# Tuning a nanobody against a BrnT family toxin

The nanobody in this tutorial covers a mixed surface on a bacterial BrnT family toxin: several strands bearing polar, acidic and nonpolar side chains, a neighbouring helix with aromatic rings, and nearby loops. All structures and binding effects described here are computed, and none has been tested in the laboratory.

Target sequence: MLRFSWDAAKAHSNLKKHGVSFEEARSVFYDEFAIQFEDDSHSGEQRFLLLGMSRAGRVLVVVHCERGPDGEELRIISARRATGRERQHYQGEPL

Starting nanobody: QVQLQESGGGLVQPGGSLRLSCAASGFTLRHYAMNWVRQAPEKGLEWVSAIKALVGITYYKDSVKGRFTVSRDNAKNTLYLQMNSLKPEDAAQYYCAKGRGVGPGEYDYRGQGTQVTVSS

Predicted starting complex, target first:
């Protein structure tokens, strides 16, 4: 079973800045239609962007990385609401 | 370079079993929804089953539920389709496909396919 983790201070600042809790962000991983992208914009640990619907009914972008030898730990780094273009892409429009 | 290679097809009698494999290279399989699709000579491309990215929830076309099982081995970067109780209507070229999500639609990549033949 996958495990989710995050830095508590980052979770608090993310909620304050973006209005998105990491608990809500976690729910995006269960969206059947979520789309994942590689994020090659950062050095070091490979990051991914997950574009999908949360349990709260809004489309989010969740930045995460993997930990553990089989990728069994998903670490949430940040989360925000999707832009209009990103929402259209989630609905099938090309970026 | 993304590549998908299916194997494990063959000739079986009705009621028999086969296990298909799909070896992935150039990307990490668990990061994406992976689909099994098939094509028979007189039909278009038909979605069969899928496994969701990361969390690994599985989905099946109604006609194969209970007979087919999709799985993946993350260490081997390989997708599997266990097919039991095979019927003549299951005969087709089977493909694994990397797509945006689970289900029918456009796929980013698919392999060359592997032939499943069911005959008495």
């Amino acid at each position: 079973m996958l495990r989710f983790s995050w830095d508590a201070a980052k979770a608090h600042s993310n909620l304050k800045k973006h209005g998105v809790s990491f608990e809500e962000a976690r729910s995006v991983f269960y969206d059947e239609f979520a789309i994942q992208f590689e994020d090659d914009s950062h050095s070091g640990e490979q990051r991914f962007l997950l574009l999908g619907m949360s349990r709260a009914g809004r489309v989010l972008v969740v930045v995460h990385c993997e930990r553990g030898p089989d990728g069994e730990e998903l670490r949430i780094i940040s989360a925000r609401r999707a832009t209009g273009r990103e929402r259209q892409h989630y609905q099938g429009e090309p970026l | 370079q993304v590549q998908l290679q299916e194997s494990g097809g063959g000739l079986v009698q009705p009621g028999g079993s086969l296990r298909l494999s799909c070896a992935a290279s150039g990307f990490t399989l668990r990061h994406y929804a992976m689909n099994w699709v098939r094509q028979a000579p007189e039909k278009g491309l038909e979605w069969v089953s899928a496994i969701k990215a990361l969390v690994g929830i599985t989905y099946y076309k109604d006609s194969v539920k209970g007979r087919f099982t999709v799985s993946r081995d993350n260490a081997k970067n390989t997708l599997y389709l266990q097919m039991n109780s095979l019927k003549p209507e299951d005969a087709a070229q089977y493909y694994c496909a990397k797509g945006r999500g689970v289900g029918p639609g456009e796929y980013d990549y698919r392999g060359q396919g592997t032939q499943v033949t069911v005959s008495s």

Numbering runs sequentially along each chain, without an antibody scheme. In the binder's CDR1 loop, Arg30 forms a salt bridge with target Glu66, while His31 hydrogen-bonds to target Gln36 and Glu66. In CDR2, Lys52, Leu54 and Val55 gather around target Phe29 and Tyr30, and Tyr59 rests on target Glu32. In CDR3, Arg100 and Val102 meet target Ile35 and Glu32, respectively. Each variant is built on the current lead, the best design so far, and compared with it.

## Variant 1: A33Y and P104M

Neither Ala33 in CDR1 nor Pro104 in CDR3 makes a lasting contact with the target. If the binder takes on A33Y and P104M, its engagement is predicted to be enhanced.

Tyr33 now lies against target Gln36, and Met104 against target Ile35. Elsewhere, binder Tyr32 gains packing with target Glu38, and binder Lys52 shifts its packing to target Phe29. The longer side chains probably fill unused space, though their separate contributions are unknown. Both are carried forward in the current lead.

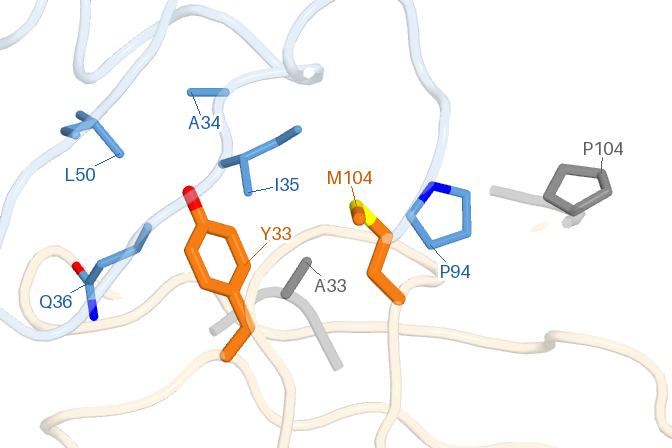
A33Y and P104M near target Ile35 and Gln36, with old side chains in gray, new ones in orange and target residues in blue. The close-ups each come from a single predicted structure, whose polar contacts are dashed; the text counts only contacts that most of the models share.

## Variant 2: H31G, Y32W and R100H

Binder His31 bonds to target Gln36 and Glu66 and leans on target Phe48, while Tyr32 hydrogen-bonds to target Glu38. Binder Arg100 pairs backbone to backbone with target Gln36 and touches target Phe37. Following these substitutions, predicted affinity falls sharply.

The variant has no reliable modelled placement. Glycine removes a bonding side chain and tryptophan lacks tyrosine's hydroxyl, so a disrupted polar network is plausible, but no single substitution can be blamed.

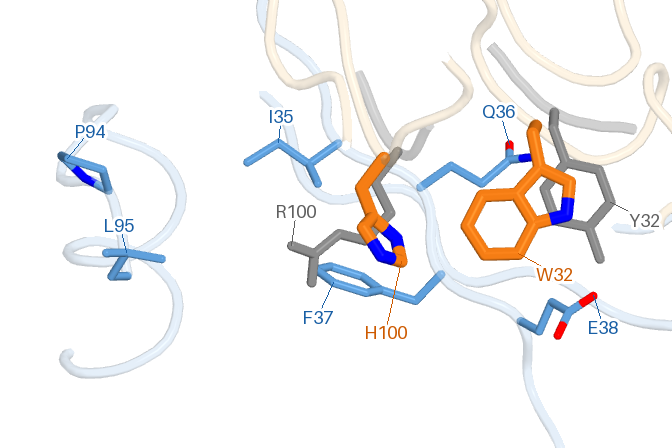
R100H and Y32W beside target Gln36, Phe37 and Glu38.

## Variant 3: K52W

Lys52 in CDR2 lies against target Phe29. Binding after K52W is predicted to be far worse than that of the current lead.

No dependable pose emerges to show why. A rigid indole may simply be too bulky for a space that accommodates a slender, flexible lysine.

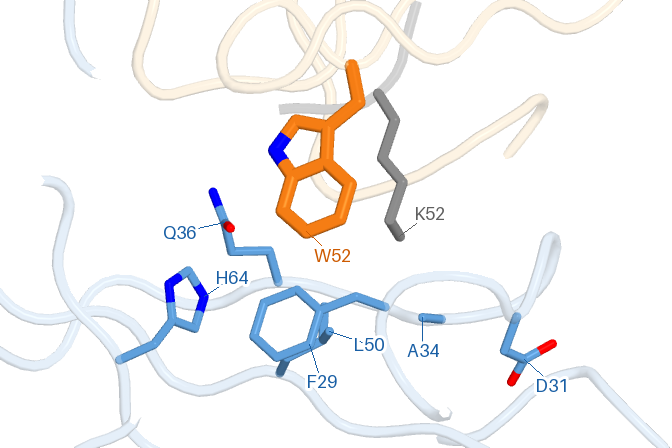
K52W among target Phe29, Asp31, Ala34 and Gln36.

## Variant 4: Y33A and A53G

Binder Tyr33 rests on target Gln36, which Ala53 in CDR2 only grazes. On a quick computational pass, trimming both residues seems to hurt binding.

The new contacts are uncertain. Both substitutions remove material beside target Gln36, and glycine may also loosen the loop. The result fits a useful role for Tyr33 without isolating it.

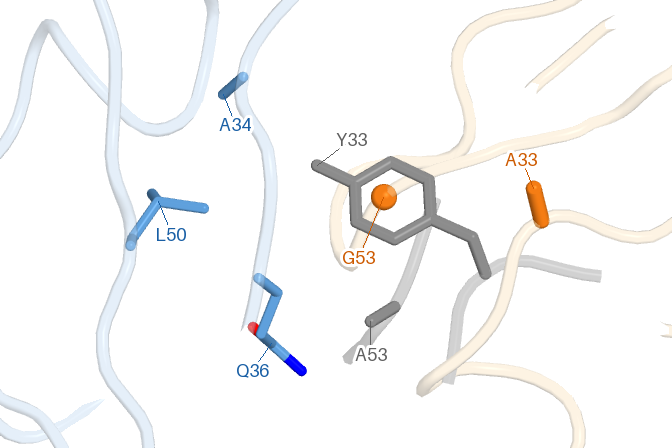
Y33A and A53G near target Ala34, Gln36 and Leu50.

## Variant 5: R30T, Y33H and G101P

Binder Arg30 pairs with target Glu66, Tyr33 contacts target Gln36, and Gly101 in CDR3 brushes target Ala34. Computational assessment places this variant far below the current lead.

Its position on the target is unresolved. Threonine cannot form the salt bridge, histidine offers a smaller ring, and proline restricts a previously flexible backbone. Any of these could contribute.

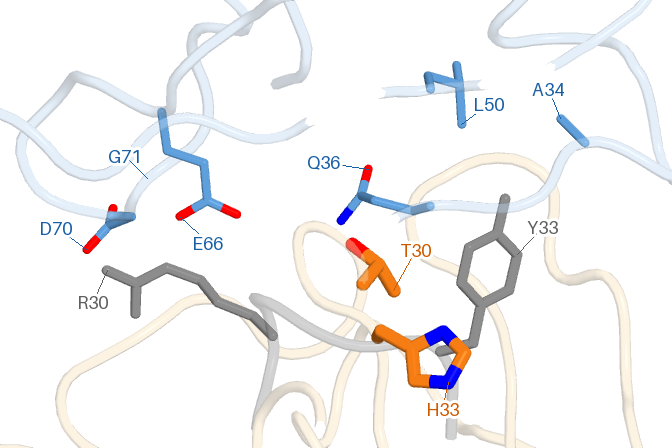
Y33H and R30T with target Gln36 and Glu66.

## Variant 6: R30L and R100I

These substitutions replace Arg30, the partner of target Glu66, and Arg100, which lies along target Gln36 and Phe37. Following the changes, the complex is predicted to be much less stable.

Modelling settles on no clear arrangement. Removing positive charges probably suits this acidic surface poorly, and branched isoleucine might also disturb the backbone pairing with target Gln36.

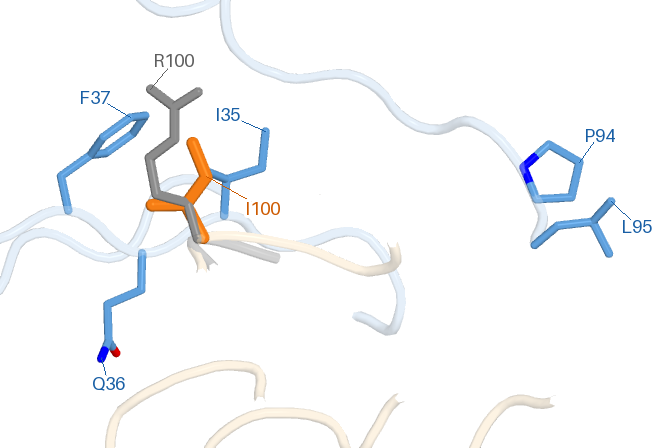
R100I next to target Ile35, Gln36 and Phe37.

## Variant 7: Y33E, V55I and Y59F

Binder Tyr33 touches target Gln36, while in CDR2 Val55 meets target Leu2 and Tyr59 meets target Glu32. With all three replaced, engagement is expected to be impaired.

There is no trustworthy pose to inspect. Glutamate trades an aromatic ring for a negative charge near an already acidic surface, and phenylalanine removes a hydroxyl. Their effects cannot be separated here from that of the isoleucine.

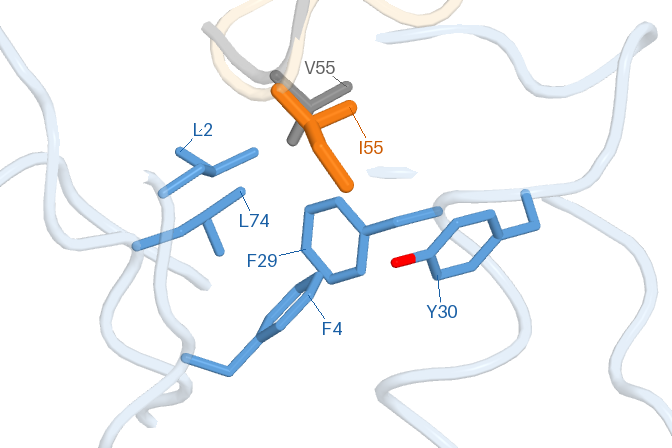
V55I with target Leu2, Phe4, Phe29 and Tyr30.

## Variant 8: V55R and R100I

Binder Val55 sits against target Leu2, and Arg100 runs alongside target Gln36 and Phe37. Relative to the current lead, computed affinity decreases greatly.

The binding geometry is undetermined, but arginine at position 55 would bring a long, charged side chain to a hydrophobic patch. R100I also appeared in variant 6, which makes it suspect, although neither variant tests it alone.

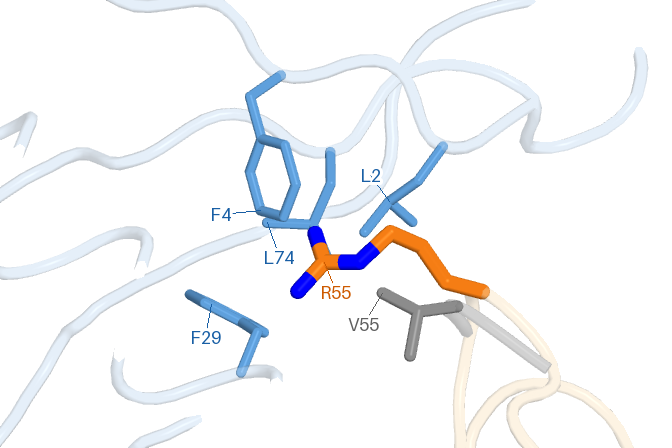
V55R, laid onto the earlier design's pose, near target Leu2, Phe4, Phe29 and Leu74.

## Variant 9: R30K, A53L and L54T

Binder Arg30 pairs with target Glu66, Ala53 lightly touches target Gln36, and Leu54 rests on target Glu66 and Leu74. Modelled binding after these substitutions is worse than that of the current lead.

New contacts cannot be assigned with confidence. Lysine keeps the charge but changes the bonding geometry, leucine may crowd position 53, and threonine probably covers target Leu74 less well.

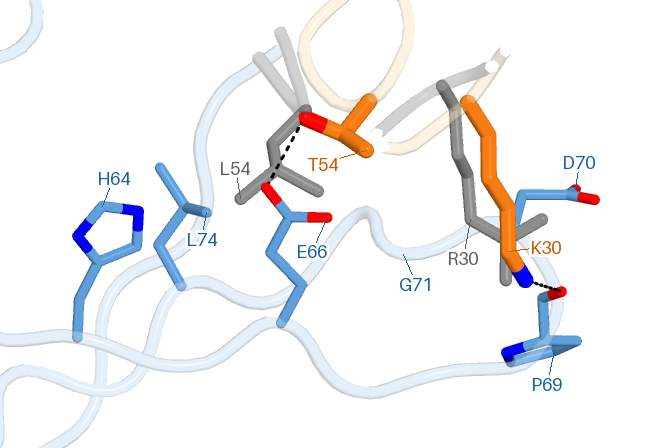
R30K and L54T beside target His64, Glu66 and Leu74.

## Variant 10: V55I

This substitution adds a methylene group to binder Val55, whose contact is target Leu2. A first look at the prediction suggests that it helps binding.

Ile55 keeps that contact and also reaches target Tyr30. Binder Arg30 loses some packing but retains its salt bridge. Fuller coverage of the hydrophobic patch is the likely benefit, which suggests that the loss in variant 7 arose from its other substitutions. V55I joins the current lead.

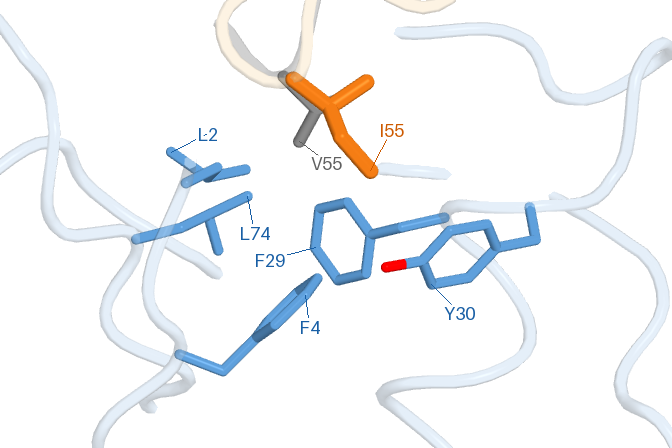
V55I among target Leu2, Phe4, Phe29, Tyr30 and Leu74.

## Variant 11: R100K

Binder Arg100 shares a backbone hydrogen bond with target Gln36 and lies against target Phe37. The calculation places R100K about level with the current lead.

Lys100 reproduces both interactions, so a long, flexible, positive side chain appears sufficient without arginine's guanidinium group. The current lead keeps Arg100.

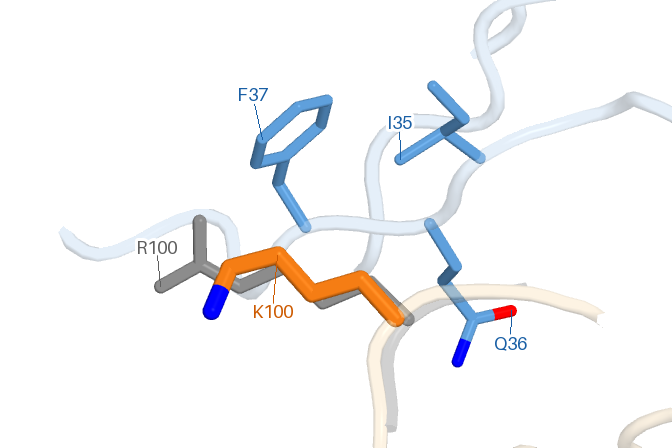
R100K alongside target Ile35, Gln36 and Phe37.

## Variant 12: Y32H and G101P

Binder Tyr32 hydrogen-bonds to target Glu38 and nestles against both it and target Phe48, while Gly101 just reaches target Ala34. After these substitutions, the modelled complex is far less stable.

No convincing pose is found. Histidine may be too short to replace tyrosine's hydrogen bond, or proline may distort CDR3, a possibility shared with variant 5.

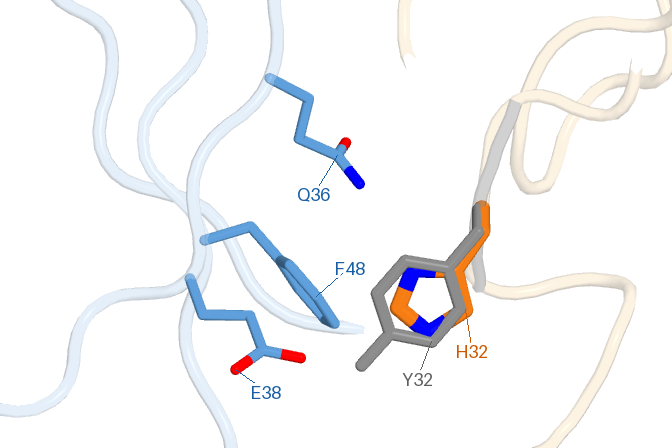
Y32H, laid onto the earlier design's pose, with target Gln36, Glu38 and Phe48.

## Variant 13: R30L and I55L

Binder Arg30 makes the salt bridge to target Glu66, and Ile55 touches target Leu2 and Tyr30. If both become leucine, engagement is predicted to weaken.

Leu30 contacts target Gly71, and the salt bridge is gone. Leu55 spreads across target Leu2, Phe4, Phe29 and Tyr30. The lost charge pair may outweigh this broader packing, though the substitutions are not tested separately. Touching more residues does not guarantee a better design.

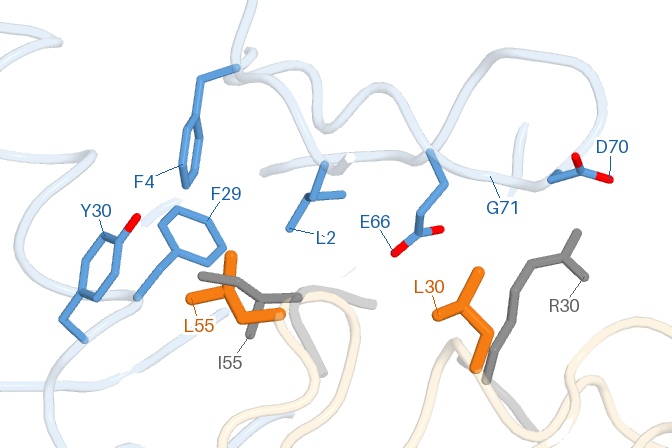
I55L and R30L with target Leu2, Phe4, Tyr30, Glu66 and Gly71.

## Variant 14: Y59G

Tyr59 in CDR2 lies against target Glu32. Following Y59G, predicted affinity drops steeply.

The variant cannot be placed reliably, but the lone substitution shows that this position matters in the model. Glycine probably both removes the packing surface and makes the local backbone less ordered.

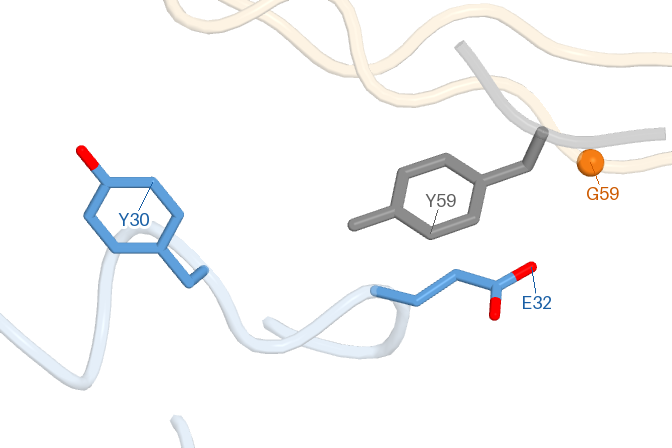
Y59G near target Tyr30 and Glu32.

## Variant 15: K52S, A53S and G105L

In the current lead, Lys52 hydrogen-bonds to the backbone of target Phe29 and Asp31, Ala53 skims target Gln36, and Gly105 in CDR3 has no persistent target contact. Binding after these substitutions is predicted to be far better.

Ser53 now hydrogen-bonds to target Gln36, and binder Ile55 gains contact with target Phe4. Neither Ser52 nor Leu105 steadily touches the target. A smaller residue at position 52 may let CDR2 settle while Ser53 anchors it, but the contacts explain no role for Leu105. The credit belongs to the set, and all three are carried forward.

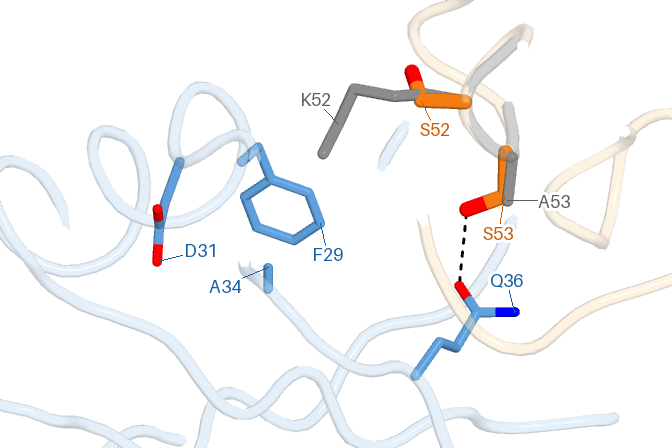
K52S and A53S beside target Phe29, Asp31, Ala34 and Gln36.

## Variant 16: Y32R

Binder Tyr32 bonds to target Glu38 and rests against target Phe48. In the prediction, replacing it with arginine appears to hurt binding severely.

No well-defined complex results. Although arginine could in principle pair with glutamate, this site seems to prefer tyrosine's combination of a flat ring and a precisely placed hydroxyl. Tyr32 stays.

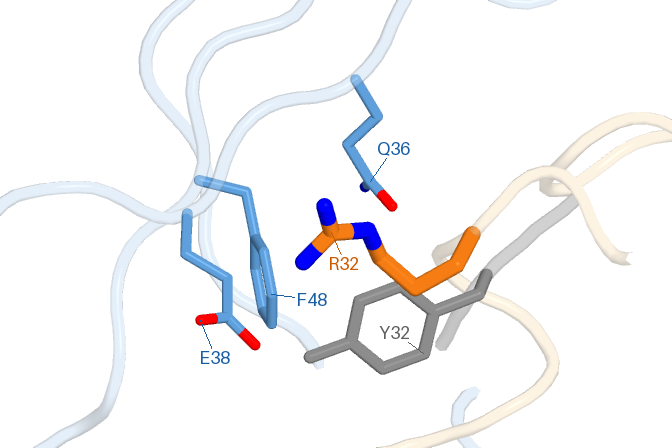
Y32R with target Gln36, Glu38 and Phe48.

## What this target wants from a binder

The best design overall is variant 15, which carries A33Y, K52S, A53S, V55I, P104M and G105L. It is predicted to bind far better than the starting nanobody, and its interface is modelled with confidence.

Final nanobody: QVQLQESGGGLVQPGGSLRLSCAASGFTLRHYYMNWVRQAPEKGLEWVSAISSLIGITYYKDSVKGRFTVSRDNAKNTLYLQMNSLKPEDAAQYYCAKGRGVGMLEYDYRGQGTQVTVSS

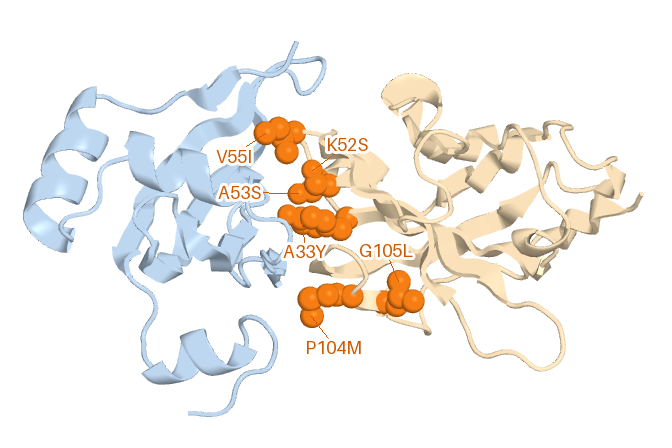
The whole final complex, with the target in pale blue, the binder in pale orange and side chains that differ from the start as orange spheres.

The predictions favor a CDR1 that combines polar bonds with aromatic packing: positive Arg30 and hydrogen-bonding His31 at target Glu66, Tyr32 at target Glu38 and Phe48, and Tyr33 at target Gln36. That glutamine is a hub, also bonding to binder His31, Ser53 and the backbone of position 100, where arginine and lysine serve about equally.

In CDR2, they favor small polar residues at positions 52 and 53, tested together with Leu105, followed by hydrophobic ones: Leu54 against target Leu74, and Ile55 against target Leu2, Phe4 and Tyr30. Binder Tyr59 covers target Glu32, and Met104 adds nonpolar contact with target Ile35.

The clearest choices to avoid are tryptophan at binder position 52, arginine at 32 and glycine at 59, each unfavorable on its own. With less certainty, because they appear only in combinations, the predictions also disfavor losing the positive charge at 30 or 100, replacing Tyr33, placing a charge at 55 and introducing proline at 101.